# Mutating a minibinder against a Devosia receiver domain

A helix-borne tyrosine, flanked by small residues, is the landmark of this site on a response regulator receiver domain-containing protein from Devosia. The binder is an 80-residue helical miniprotein.

Target: MTCITVLVVEDEPLMRMTIVDALEDANFEVHEAEHATSALATLYGNIEIECLVTDVDLGDGMDGLRLASSVHGKWPTMGIIVVSGKDRVMPADVPDAKFFKKPYKPAEIAGMIRELVVARRKHLVRTAAG

Starting binder: SSSSSSEERLEKIVDTAIIDIYELDESGDPESLIEFKDVLKHDNFYKALLKLSDDPERVKEILNALIELVEEFIEEVEKQ

Structure prediction before any mutation:
């Protein structure tokens, strides 16, 4: 199984560093972004990214729910994890998105990333064979 | 392989961007084209292309061409 590449979207620098470091320690290739536009720019430029982890609250711009919806629309097989300090809020048009409430254990995020990417890779093999 | 794989990835990224510009134009929504223009102009996209090409002038030419195409379609959609 080749290395799993993920994008973490979080506008708060300390929180972003914390989750990025934990995922790198779990042997993921990790890209990071602060806002929806920078996240999309990263996704377009790095086709190996297989999972998005986004905070719901990204400041003044497009929020994490709208980002998740846009990413799902463009990359339907992308794994999507939404993180929030509030009660569960999910993008209505992304039924397979997974939710984690803050505070979360980074190991739980890492485990979910693996689950989503393994499922994604199996799906891609099946559709290529069909 | 390092150089061949990088060039193939660059071509795929550019082809995907072109396809998306055409799909966004067909949708008739100028806001989506404007948002995509901002994505193409973002430094993260430039840096990603530069890692694959390692030729800043070529990357700038590619980006300028993509941005010009989006701008033409924005103008078309806003006239419709």
């Amino acid at each position: 199984m080749t290395c799993i590449t993920v994008l973490v979207v979080e506008d708060e620098p300390l929180m972003r560093m914390t989750i990025v470091d934990a995922l790198e320690d779990a042997n993921f290739e990790v890209h990071e972004a602060e806002h929806a536009t920078s996240a999309l720019a990263t996704l377009y430029g790095n086709i190996e990214i297989e999972c998005l982890v986004t905070d719901v609250d990204l400041g003044d711009g497009m929020d994490g729910l709208r980002l998740a919806s846009s990413v799902h629309g463009k990359w339907p097989t992308m794994g999507i994890i939404v993180v929030s300090g509030k009660d569960r809020v999910m993008p209505a048009d992304v039924p397979d998105a997974k939710f984690f409430k803050k505070p979360y254990k980074p190991a739980e995020i890492a485990g979910m990333i693996r689950e989503l990417v393994v499922a994604r890779r199996k799906h891609l093999v099946r559709t290529a064979a069909g | 392989s390092s150089s061949s794989s990088s060039e193939e990835r660059l071509e795929k990224i550019v082809d995907t961007a072109i396809i998306d510009i055409y799909e966004l134009d067909e949708s008739g929504d100028p806001e989506s084209l404007i948002e995509f223009k901002d994505v193409l102009k973002h430094d993260n996209f430039y840096k990603a292309l530069l890692k694959l090409s390692d030729d800043p002038e070529r990357v700038k030419e590619i980006l300028n061409a993509l941005i010009e195409l989006v701008e033409e379609f924005i103008e078309e959609v806003e006239k419709q």

All structures and outcomes are computed, not measured, and each effect reflects how favorably the predicted interface is rated. Every variant is built on, and compared with, the template, meaning the best design so far. Mutated positions always belong to the binder.

## N44->W

N44->W ranks far worse. In the template, N44 of helix 3 lies against target A41 and hydrogen-bonds to target T42 and the S38 backbone. The variant has no reliable binding pose, possibly because a bulky indole cannot reproduce this close polar fit.

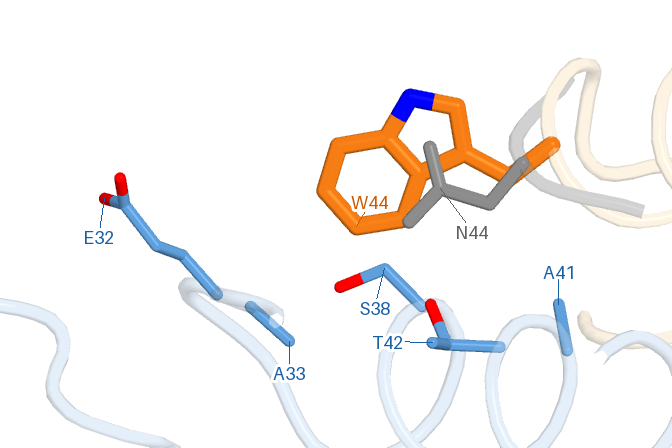
N44->W near target S38, A41 and T42, with the old side chain gray, the new one orange and target residues blue. Throughout, dashed lines are the polar contacts of just the one model drawn; only those that persist from model to model count as bonds in the text.

## H42->S and A48->H

The calculation strongly disfavors H42->S with A48->H. Loop residue H42 covers target S38 and A41, while A48 in helix 3 rests on target G45. No dependable complex emerges, and either lost cover or added bulk could be responsible.

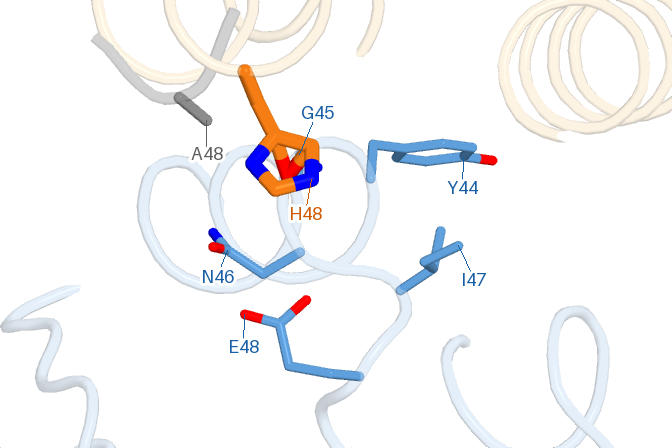
A48->H beside target Y44, G45, N46, I47 and E48.

## D20->N and N44->L

D20->N with N44->L is predicted to be tolerated, ranking about level with the template. In helix 1, N20 keeps the hydrogen bond to target Y44 and trades the salt bridge with target K74 for a hydrogen bond, while binder E23 now pairs with that lysine. L44 gives up the asparagine's hydrogen bonds and leans on target S38, so those bonds appear dispensable in this combination. The template stays.

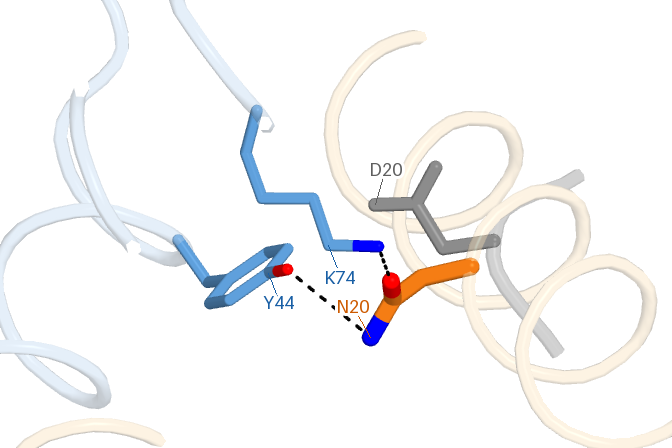
D20->N with target Y44 and K74.

## R9->K and A48->Y

R9->K with A48->Y is expected to hurt badly. R9 in helix 1 touches target I47 and forms a salt bridge with target E48. The variant's placement is uncertain. Lysine preserves the charge, making the large ring facing target G45 the likelier, though unproven, cause.

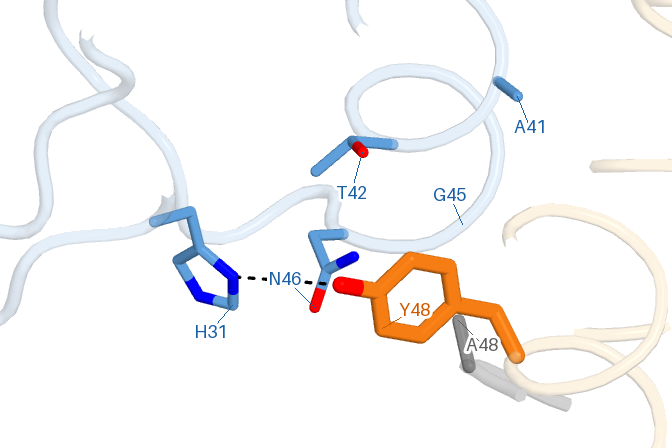
A48->Y near target A41, T42, G45 and N46.

## N44->G

N44->G is predicted to be very damaging. Glycine removes the side chain that met target S38, A41 and T42, and no convincing pose remains. Its flexibility may also loosen helix 3.

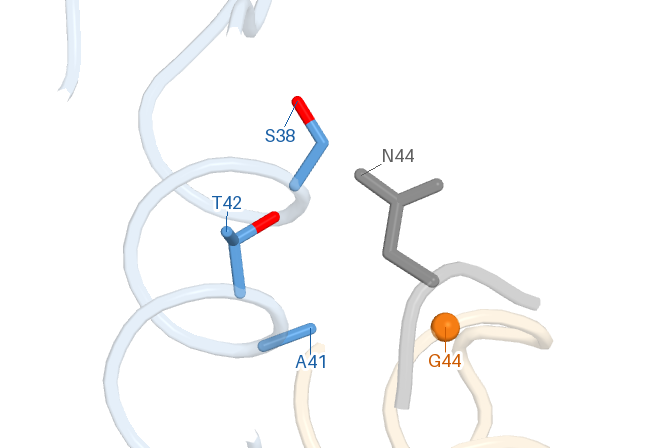
N44->G opposite target S38, A41 and T42.

## D20->V and E35->G

D20->V with E35->G ranks worse. Valine still touches target Y44 and K74 but can form neither the hydrogen bond nor the salt bridge. E35 has no consistent target contact here, although glycine could destabilize helix 2, so both mutations may contribute.

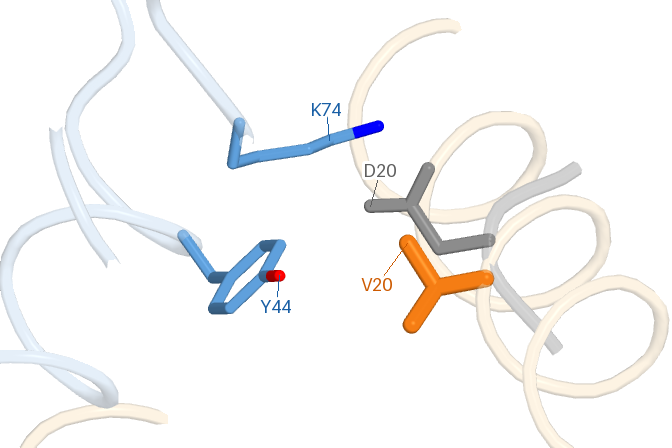
D20->V alongside target Y44 and K74.

## I13->L and F45->Y

The pair I13->L and F45->Y is disfavored by the calculation. In helix 1, L13 keeps target G45 but loses I47. In helix 3, Y45 keeps target Y44 and G45 but loses A41. Binder R9 also leaves target I47, and D20 leaves target Y44, suggesting that even conservative changes can shift this fit.

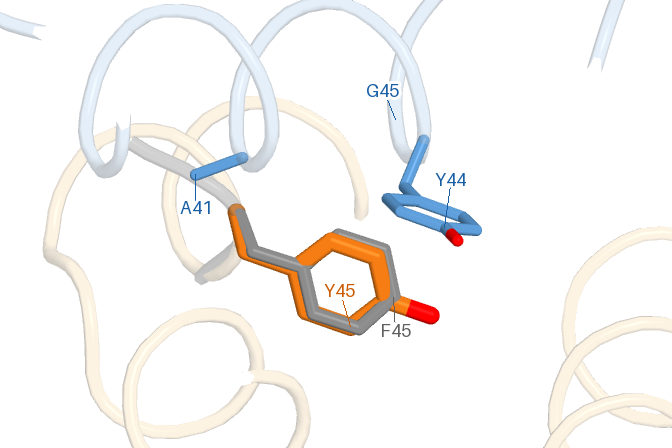
F45->Y against target A41, Y44 and G45.

## K12->I and A48->E

K12->I with A48->E ranks far below the template. K12 in helix 1 only grazes target I47, whereas A48 sits directly on target G45. The variant finds no trustworthy pose, perhaps because a longer, charged side chain fits poorly over glycine, although K12->I may share the blame.

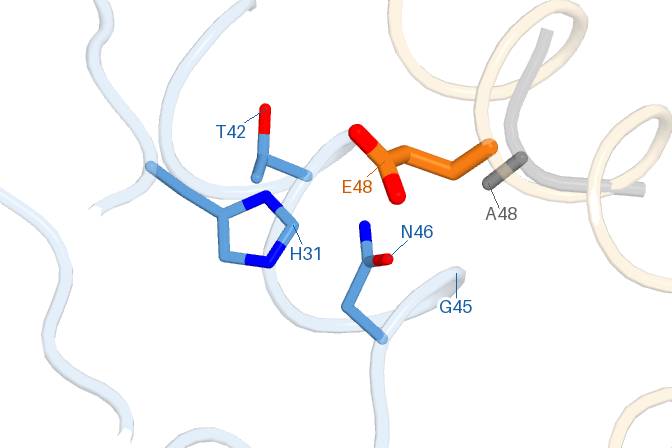
A48->E, overlaid on the earlier design's pose, near target T42, G45 and N46.

## D20->L

D20->L is strongly disfavored by the calculation. Leucine still lies on target Y44, but the hydrogen bond and all contact with target K74 disappear, and binder I13 loses target I47. This single mutation suggests that position 20 needs a polar group to meet the tyrosine hydroxyl and the lysine.

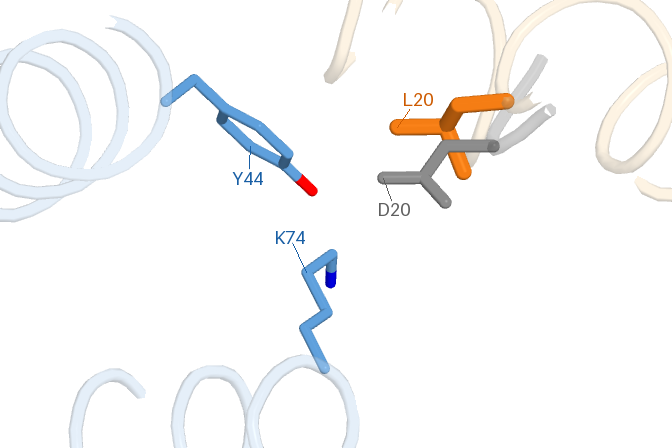
D20->L next to target Y44 and K74.

## A48->G

A48->G ranks better and becomes the template. Where alanine pressed on target G45, glycine only brushes G45 and N46. No substantial new contact at this position explains the gain. Removing the methyl group may let the helices settle together more comfortably, consistent with the poor showing of variants carrying larger residues here.

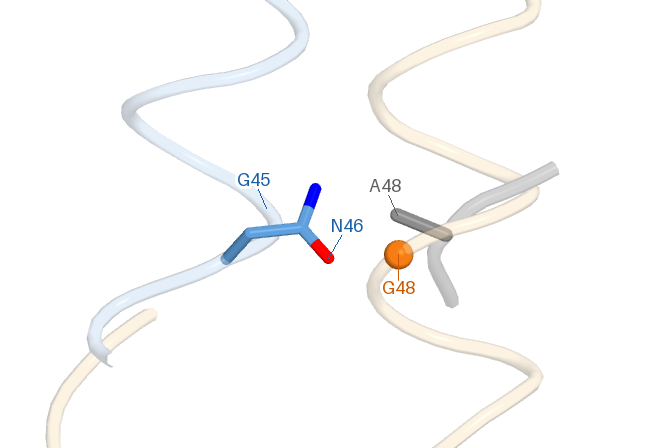
A48->G facing target G45 and N46.

## I13->Q and N44->Y

I13->Q with N44->Y is expected to hurt considerably. Q13 keeps target I47, loses G45 and hydrogen-bonds to the target Y44 backbone. The new binder tyrosine reaches target A33, S38 and A41 and hydrogen-bonds to E34, but the bonds to S38 and T42 vanish. The new contacts evidently do not make up for the original fit.

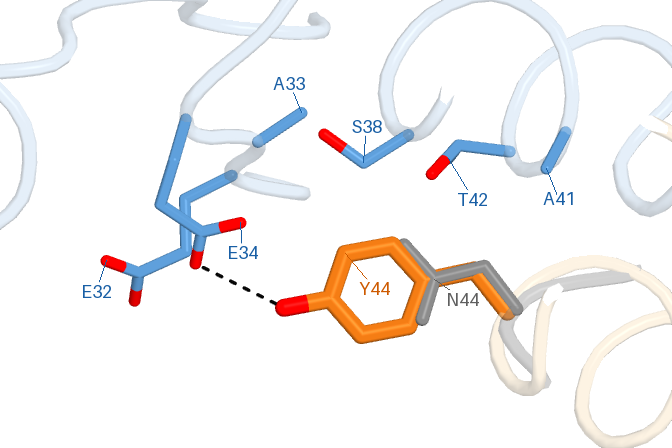
N44->Y among target A33, E34, S38, A41 and T42.

## F36->K and F45->V

F36->K with F45->V is predicted to be severely damaging. Both phenylalanines pack against target Y44, and F45 also covers A41 and G45. The variant has no credible pose, plausibly because a charged chain and a short branched one cannot replace the aromatic surface around the tyrosine.

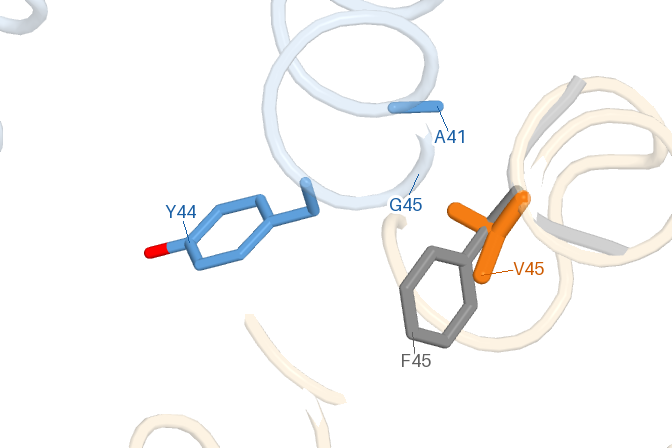
F45->V opposite target A41, Y44 and G45.

## K12->P and G48->F

K12->P with G48->F ranks much worse. K12 makes no persistent contact in this template, and G48 lies just off target G45 and N46. The prediction gives no reliable arrangement. Proline could break helix 1, phenylalanine could crowd the target helix, or both.

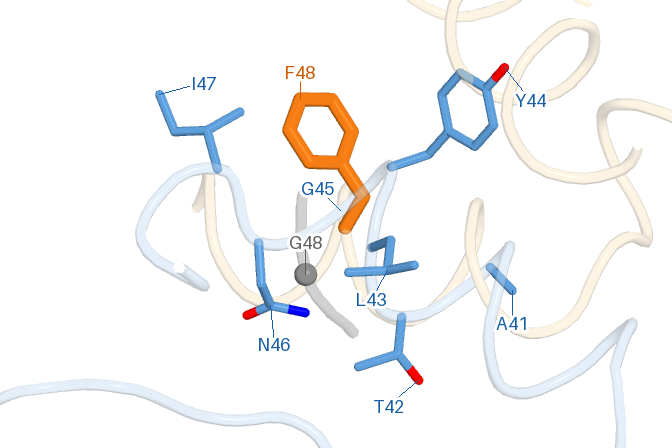
G48->F, overlaid on the earlier design's pose, near target Y44, G45 and N46.

## H42->S and L49->H

The calculation heavily disfavors H42->S with L49->H. H42 rests on target S38 and A41, while L49 in helix 3 scarcely reaches target G45. No secure pose results. Serine may be too short, or histidine may disturb the binder's own packing; neither is tested alone.

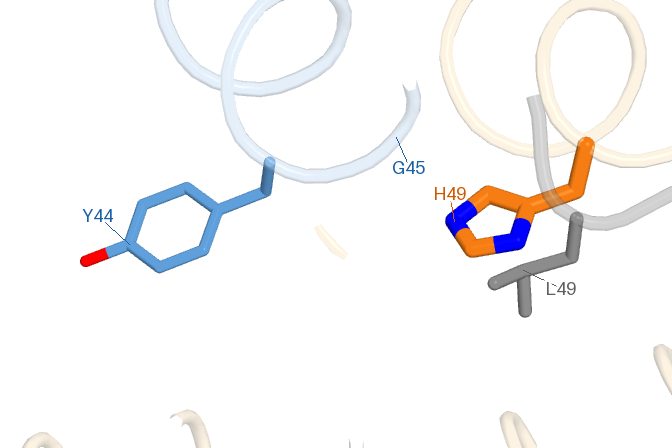
L49->H, overlaid on the earlier design's pose, with target Y44 and G45.

## N44->I

N44->I ranks far worse. Isoleucine cannot make the side-chain hydrogen bonds to target S38 and T42, and the pose becomes uncertain. Since leucine is tolerated alongside D20->N, lost polarity may not be the whole explanation; branching close to the backbone could also matter.

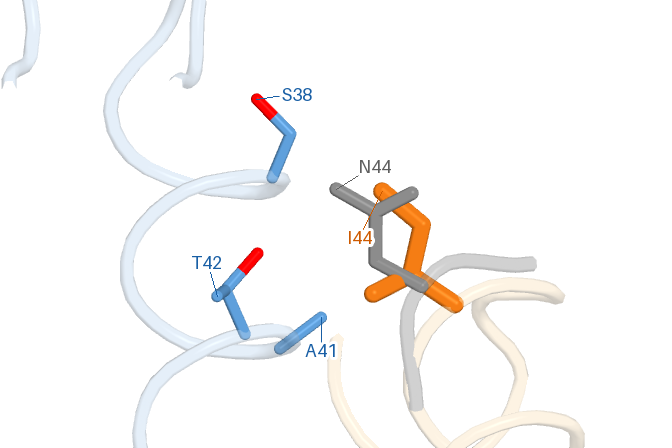
N44->I beside target S38, A41 and T42.

## N44->D and F45->M

N44->D with F45->M is expected to do substantial harm. D44 hydrogen-bonds to target S38 but loses A41 and T42, and M45 keeps target A41 and Y44 but uncovers G45. Binder I13 gains target Y44 and H42 gains target T37, while D20 stops packing on the tyrosine. The added charge, the missing ring or both may be responsible.

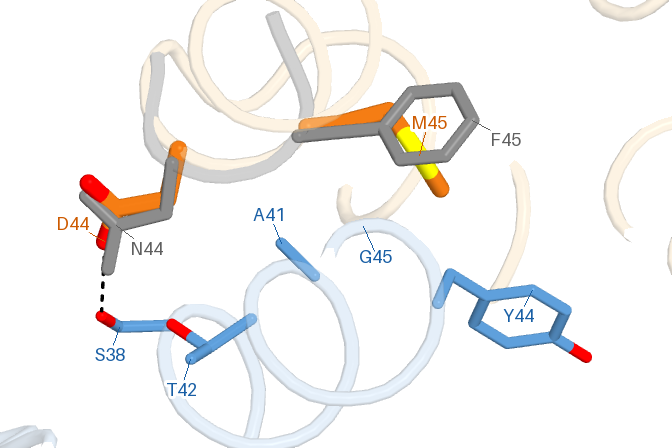
N44->D and F45->M with target S38, A41, T42, Y44 and G45.

## H42->N

H42->N is predicted to be neutral. Asparagine covers target S38 and A41 as histidine does, suggesting that this loop position needs no ring. The template is unchanged.

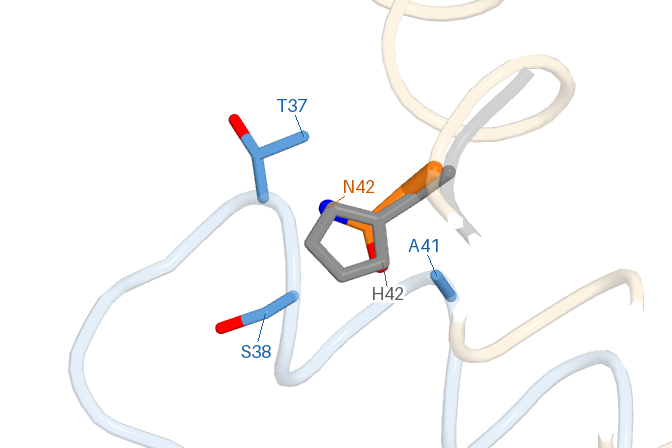
H42->N near target T37, S38 and A41.

## T16->K and H42->N

T16->K with H42->N is predicted to be advantageous, and both are carried forward. In helix 1, T16 touches only target Y44. Lysine keeps that contact, extends along target W75 and hydrogen-bonds to the K74 backbone, a good use of its long aliphatic stem and terminal amine. N42 still covers target S38 and A41. Because H42->N alone is neutral, the gain most likely comes from K16.

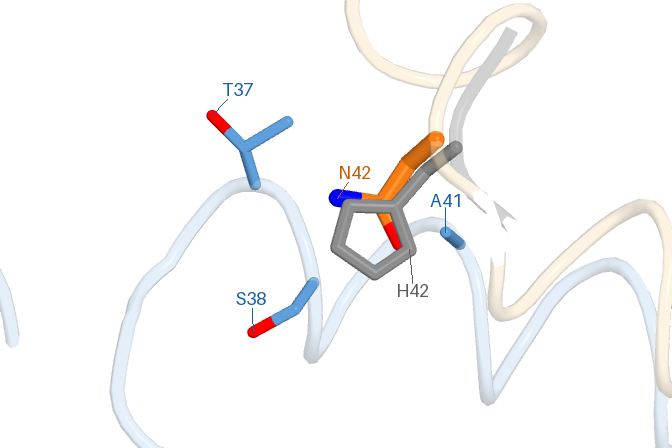
H42->N in the double mutant, with target T37, S38 and A41.

## The resulting design

The best design carries T16->K, H42->N and A48->G. It ranks far better than the start, and its interface is predicted with confidence.

Final binder: SSSSSSEERLEKIVDKAIIDIYELDESGDPESLIEFKDVLKNDNFYKGLLKLSDDPERVKEILNALIELVEEFIEEVEKQ

In this model, binder E35 forms a salt bridge with target R66, K51 hydrogen-bonds to target N46, and K12 joins R9 and I13 on target I47. The starting salt bridges from R9 and D20 are absent.

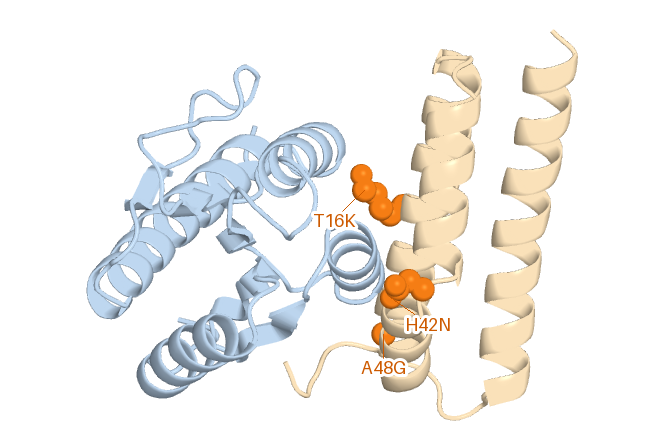
The final complex, with the target pale blue, the binder pale orange and side chains that differ from the start as orange spheres.

## What the target wants from a binder

The predictions favor surrounding target Y44 with hydrophobic side chains at binder F36, V39 and F45, and with a small polar partner at position 20, either aspartate or, in the combination tested, asparagine. A long lysine at 16 extends the interface to target K74 and W75, and I13 spans target G45 and I47. Facing target G45, position 48 does best as glycine. Near target S38, A41 and T42, asparagine is the safest choice at 44, while 42 accepts histidine or asparagine.

The calculation argues against leucine at 20 and against tryptophan, glycine or isoleucine at 44. It also discourages anything larger than alanine at 48, serine at 42, and replacing I13, F36 or F45, although that evidence comes only from paired mutations.